# Fitting a minibinder to a DUF177 protein

A phenylalanine in a loop of the target, a DUF177 domain-containing protein from Bacillaceae, lay against a 69-residue, three-helix minibinder. All structures and outcomes here are a prediction model's expectations, and real binding may differ.

Target: MKISIQKIAHSDVFQFDEKVDISEIETWNNDIRQIDPVQVEGIATAQGDQITCQFTIKGKMILPCARTLIDVEYPFELEAVEVFSTNPYYNAEDESEIHPISGEVLDLEPYIKENVILEIPFRVYASEEQLREHALTAGEGWEVVSEEKKEESIDPRMKKLQSLFEDNDKKENQ

Starting binder: MSFAERVEEEERRLREAYEELEKIGDSSELFKDILELFEKYFRRYKSLRIEGRRIPLEKFKRQLKELLQ

The predicted pose of the binder on its target:
């Protein structure tokens, strides 16, 4: 998905709404079994030597259930903001969140792909209805594998992980 | 501290936590699930190609909290 920088610069608000095939990410060492073309809708605005793109990515991917490995449909809708610099002297060392543009075209496809990669849940679970439907097509009576609630307190050996959460509060206040 | 230095520090802290958990060597399902979550985080991070891109740590931390409950 490529947008002319000149068109963005000569628009008050440049609108875009496209369907993008990003199936290449299925090969990027993740759990995606299939991803449909995504709908990318948003705006690009130029202000000085910066271009800000604000957009939504709407789609659906197929992931394996973390417990049973059956296919789970995972619909998603995410919001993304990407900021670019058209300044040829821009130094990315200090502002890694602002991306340099080389040439006259802004290509959003790499950013669309990575925003979707970041949306992938680490674990998904099939619903009871999905398990029931799978059992019917497989010709099996399904049994609920006990997912009993663990009523135990946190394992003391896992308390080291708490430091990852506690520092977060002070960091966010700045 | 620069943005790049903050990203490196967060990754180092996550790596250190993962290594400490790995040393415990527990074979319980919860422990295996936690290690798998860390491994997925690092694999996803390595798949990013845009310079300076970071993984939103909040989503990882939320899923980690869910496993610990």

The starting design covered that residue, target Phe122, and reached the target helices bearing Leu118 and Leu161. Each round applied swaps to the reference, the best binder so far. Residues belong to the binder unless marked as the target's.

## The end of helix 2 and the outer positions

Round 1 paired p.Arg44Met with p.Arg49Lys, and the model judged binding more likely, making this the reference. Arg44, in helix 2, had lain against target Ile117, Ile120 and Phe122; methionine met target Leu118 instead. Uncharged methionine plausibly suited these greasy surroundings, though neither swap was tested alone. Loop residue 49 kept its backbone hydrogen bond to target Glu114 but left target Trp28.

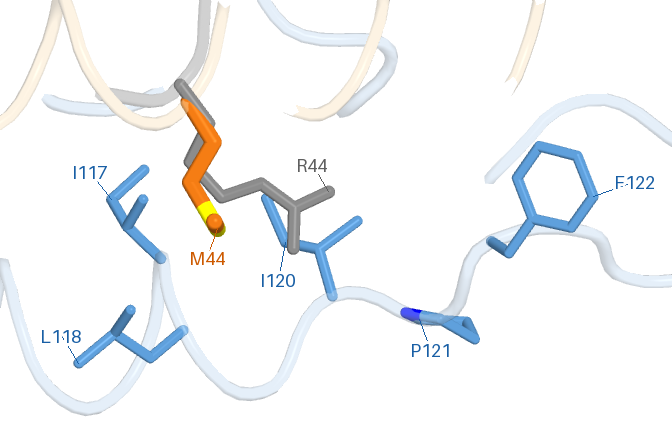
The p.Arg44Met swap near target Ile117, Leu118, Ile120 and Phe122, with the old side chain gray, the new orange and target residues blue. The close-ups each come from a single predicted structure, whose polar contacts are dashed; the text follows the consensus of the predictions, so the two can differ.

Round 2, p.Phe3Met with p.Ser27Asp, raised the predicted likelihood of binding and was kept. Neither position, in helix 1 and the following loop, touched the target steadily before or after. Arg54 gained a salt bridge to target Glu97, but the contacts offered no direct explanation.

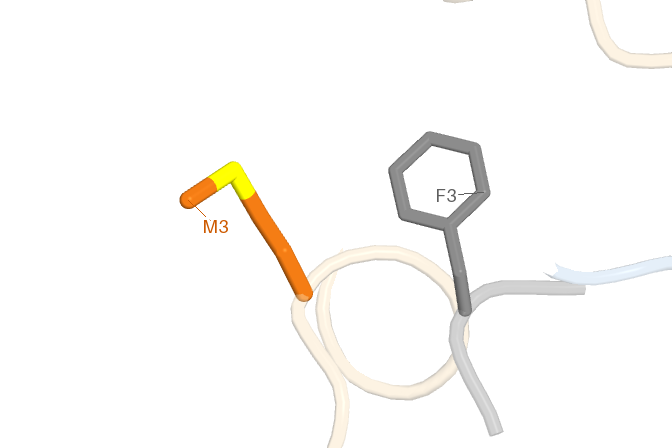
The p.Phe3Met swap, old binder laid onto the new pose, with no target residue close enough to draw.

In round 3, p.Leu48Ala left the binder far less likely to bind, by the model, and was discarded. This loop leucine had nestled against target Glu114, Ile117 and Leu118. Alanine held none of them, and the pose shifted, suggesting that leucine's nonpolar bulk anchored the loop.

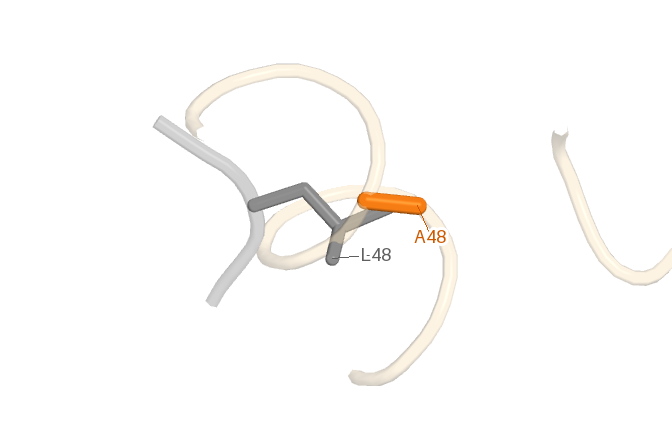
The p.Leu48Ala swap, old binder laid onto the new pose, with no target residue within drawing range.

## Along the target's Leu161 helix

With p.Phe31Tyr, round 4 made binding more likely in the model and supplied the next reference. Both rings, in helix 2, rested on target Met158. The pose moved, bringing Ile24 onto that methionine too, but the added hydroxyl had no evident partner to explain the gain.

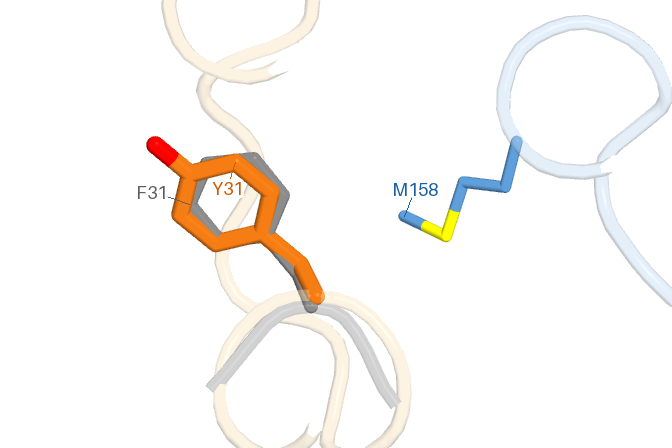
The p.Phe31Tyr swap beside target Met158.

Round 5 combined p.Arg13Lys, p.Ala17Ile and p.Pro56Leu; the model rated the variant more likely to bind, and it was carried forward. In helix 1, Arg13 had touched target Phe165 and Asn168 and sat near the like-charged target Lys171, whereas lysine only grazed the surface. As the pose shifted, residue 17 traded target Phe165 for Lys160 and Leu164, and residue 56, in helix 3, traded target Leu118 for Phe122. Less repulsion or fuller packing could have helped.

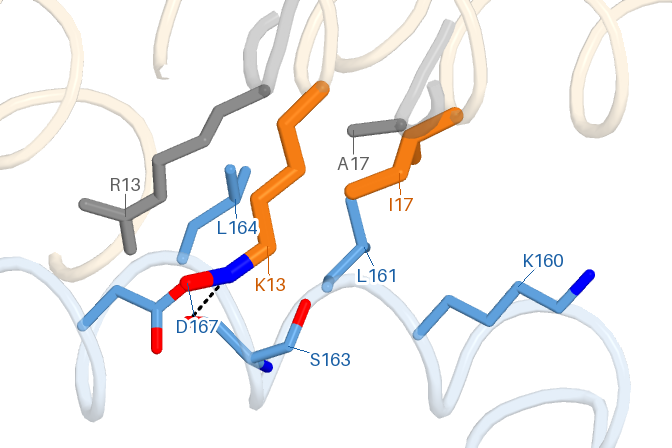
The p.Arg13Lys and p.Ala17Ile swaps near target Lys160, Ser163 and Leu164, old binder laid onto the new pose.

## Around the target's Trp28 and Phe122 loops

Round 6 brought p.Met44Lys, p.Glu58Asn and p.Lys65Leu, and predicted binding became far less likely, so the reference stood. Lys44 kept methionine's contact with target Ile120 and added a hydrogen bond to its backbone, but placing a charge there may have been costly. In helix 3, residue 58 stayed clear of the target and residue 65 stayed on target Phe165.

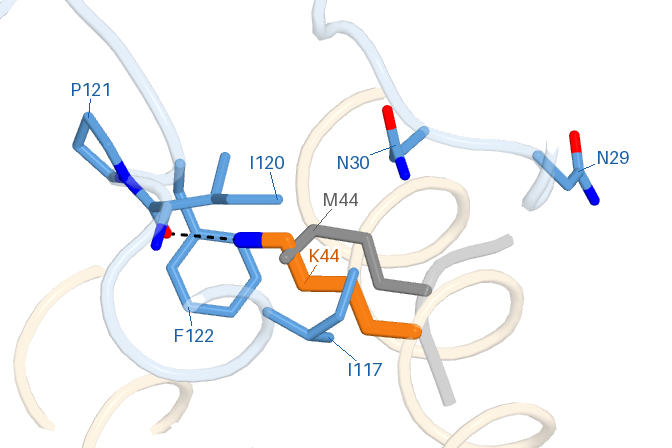
The p.Met44Lys swap among target Ile117, Ile120 and Phe122.

After p.Ser47Leu, p.Ile50Tyr and p.Glu58Leu in round 7, the model found binding less likely, and the swaps were dropped. Ser47, in helix 2, had hydrogen-bonded to the backbone of target Trp28. Leucine touched target Trp28 and Ile117 but could not supply that bond, a possible cause. Tyr50 leaned on target Asp94 and Glu95, where isoleucine had only brushed the former; residue 58 remained unengaged.

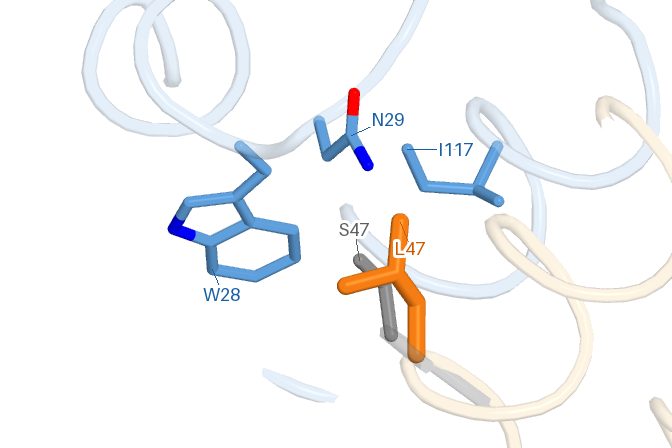
The p.Ser47Leu swap beside target Trp28, Asn29 and Ile117.

Round 8 tried p.Glu10Thr, p.Lys40Asn and p.Lys49Gln, leaving the modelled chance of binding about level and the reference unchanged. Residue 40, in helix 2, lost a salt bridge to target Asp31 and a hydrogen bond to target Phe122, yet still rested on that phenylalanine. Gln49 preserved the backbone bond to target Glu114, and residue 10 lost only a glancing contact. The polar links at 40 therefore seemed dispensable in this combination.

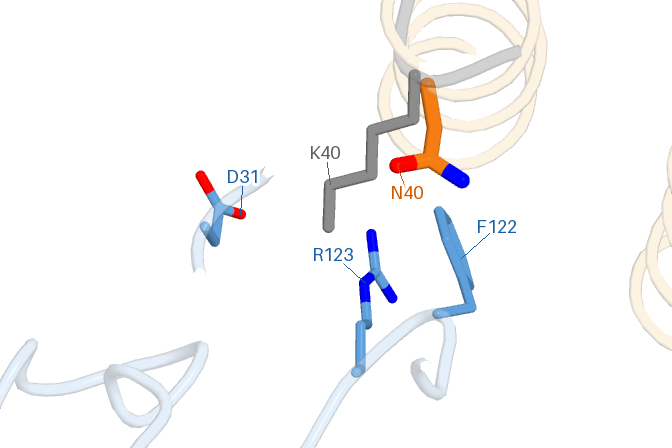
The p.Lys40Asn swap near target Asp31, Phe122 and Arg123.

Round 9 introduced p.Arg12Glu, p.Ser47Asp and p.Gly52Phe, giving a design more likely to bind, by the model, and a new reference. Gly52, in helix 3, had scarcely reached the target; phenylalanine spread across target Tyr111, Glu114, Asn115 and Leu118. Asp47 stayed against target Trp28 and replaced serine's bond with hydrogen bonds to target Asn29, including its backbone. Residue 12 made no steady contact either way. The ring and the aspartate were both plausible contributors.

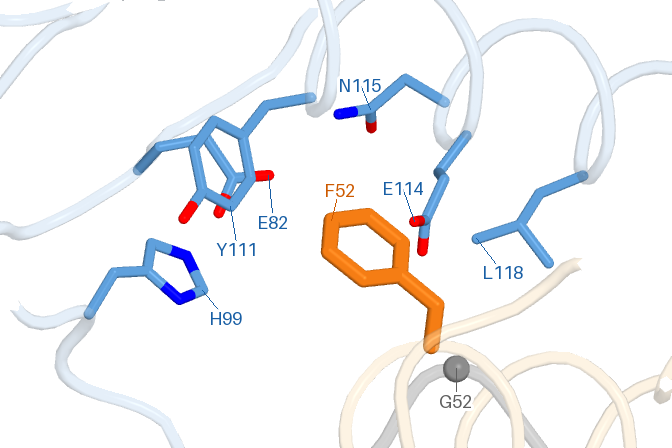
The p.Gly52Phe swap facing target Tyr111, Glu114, Asn115 and Leu118.

## Across the target's Glu114 helix and the rim

For round 10's p.Leu48Phe, p.Lys49Arg and p.Phe52Met, the model considered binding far less likely, and none was retained. Met52 kept only target Leu118 from the ring's broad footprint. Phe48 exchanged target Glu114 for Leu118. Arg49 added a salt bridge to target Glu82 but lost the backbone bond to target Glu114. The extra charge pairing apparently could not offset the altered fit.

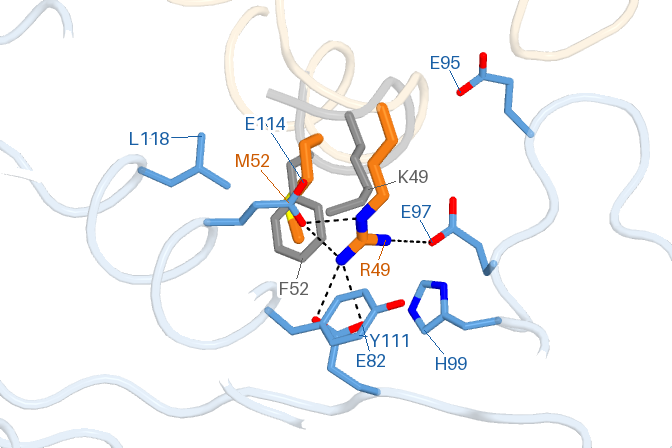
The p.Lys49Arg and p.Phe52Met swaps near target Glu82, Tyr111, Glu114 and Leu118.

Round 11's p.Glu29Tyr left the binder about as likely to bind in the model and was not adopted. This helix 2 position gave up a backbone hydrogen bond to target Glu152 and merely skimmed target Glu148, suggesting a tolerant edge.

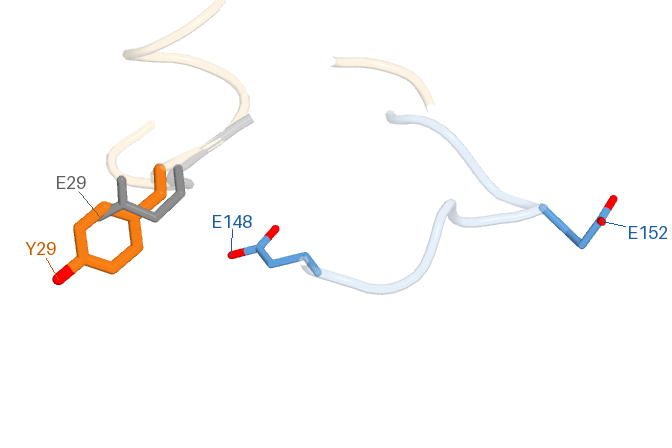
The p.Glu29Tyr swap near target Glu148 and Glu152.

Round 12 joined p.Glu20Gln, p.Tyr31Met and p.Arg43Ser; binding was predicted to be far less likely, and the reference stayed. Arg43, in helix 2, had bonded to the backbone of target Asn30 and paired with target Asp31, whereas short serine hardly reached target Asn29. In helix 1, residue 20's salt bridge to target Lys160 became a hydrogen bond. Met31 sat more fully on target Met158 than tyrosine had, so the lost charge pairs seemed the likelier cause.

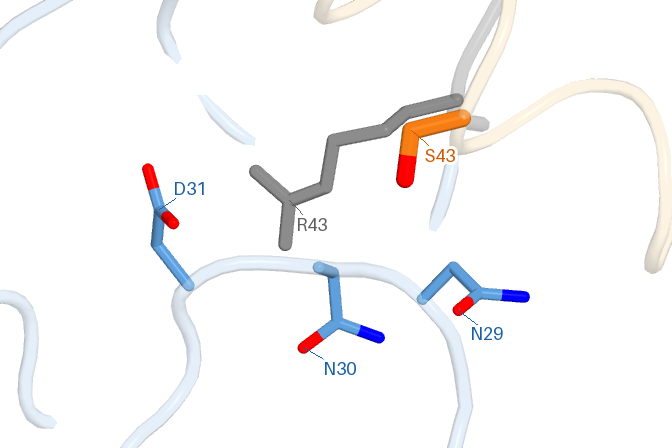
The p.Arg43Ser swap beside target Asn29, Asn30 and Asp31.

With p.Lys46Asn and p.Leu67Tyr, round 13 lowered the modelled likelihood of binding and was set aside. Residue 46, in helix 2, grazed target Asn29 in both forms. Tyr67, in helix 3, hydrogen-bonded to target Arg123, where leucine had made only faint contacts nearby. Elsewhere, Lys49 lost its salt bridge to target Glu114, but the cause of the decline was unclear.

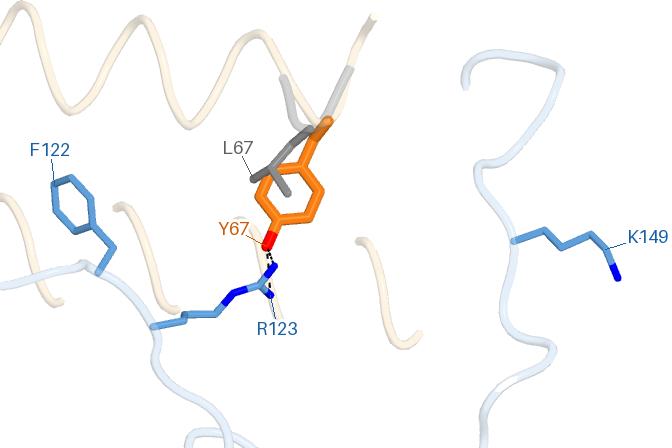
The p.Leu67Tyr swap near target Phe122, Arg123 and Lys149.

## The target's nonpolar patches

Round 14 restored the original arginines through p.Met44Arg and p.Lys49Arg, which the model deemed far less likely to bind; the reference held. Met44 had lain on target Ile120 and Lys49 had gripped target Glu114, but the variant could not be placed reliably, so its contacts were unknown. The result agreed with round 1 without separating the two positions.

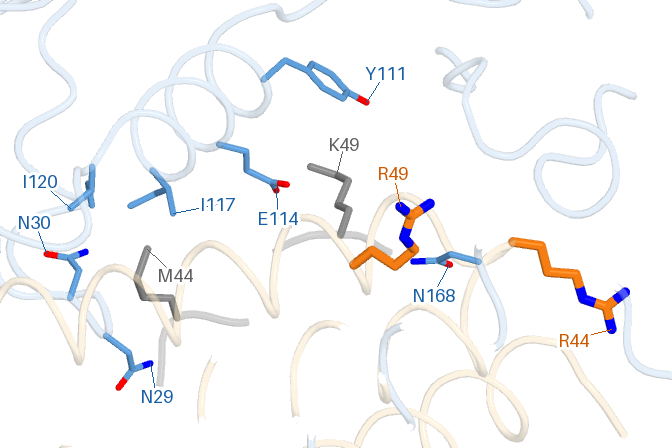
The p.Met44Arg and p.Lys49Arg swaps near target Glu114 and Ile120, variant laid onto the earlier design's pose.

In round 15, p.Phe38Tyr made binding far less likely, by the model, and was rejected. Phe38, in helix 2, had pressed against target Leu161; tyrosine made no steady contact, and Leu14 left target Leu164. A hydroxyl probably fitted poorly in this nonpolar spot, although the same swap had helped at position 31.

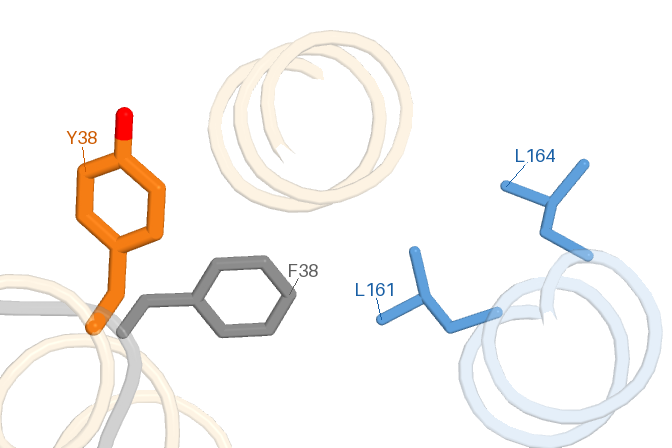
The p.Phe38Tyr swap near target Leu161 and Leu164.

## What the site asked of a binder

The best design came from round 9 and carried the swaps of rounds 1, 2, 4, 5 and 9. The model gave it a confident interface and rated it far more likely to bind than the start.

Final binder: MSMAERVEEEEEKLREIYEELEKIGDDSELYKDILELFEKYFRMYKDLKIEFRRILLEKFKRQLKELLQ

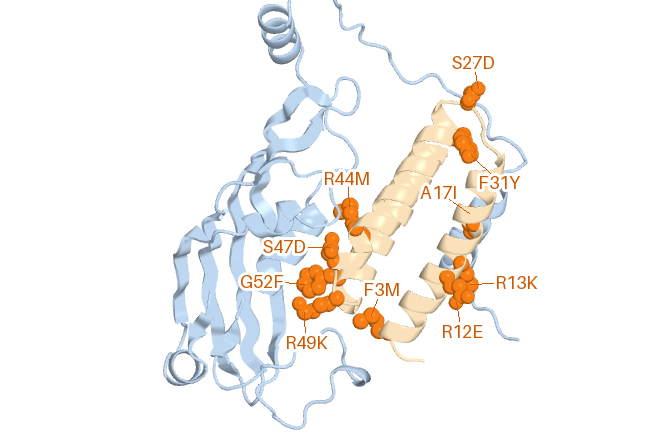
The final complex, target pale blue and binder pale orange, with side chains changed from the start as orange spheres.

The predictions favored nonpolar cover for the target's hydrophobic patches. Single swaps supported Leu48 by target Ile117, Phe38 on target Leu161, and tyrosine over phenylalanine at 31. Grouped swaps pointed, less certainly, to Met44 on target Ile120, Ile17 on target Leu164 and a broad ring at 52 over target Tyr111 and Leu118. Leu37 covered target Phe122 but was never varied.

At the polar rim, the favored designs placed a hydrogen-bonding residue at 47 and Arg43 against the target's Trp28 to Asp31 loop, with Glu20 opposite target Lys160. The predictions argued against shrinking Leu48 or adding a hydroxyl at 38 and, more tentatively, against positive charge at 44 or arginine at 49.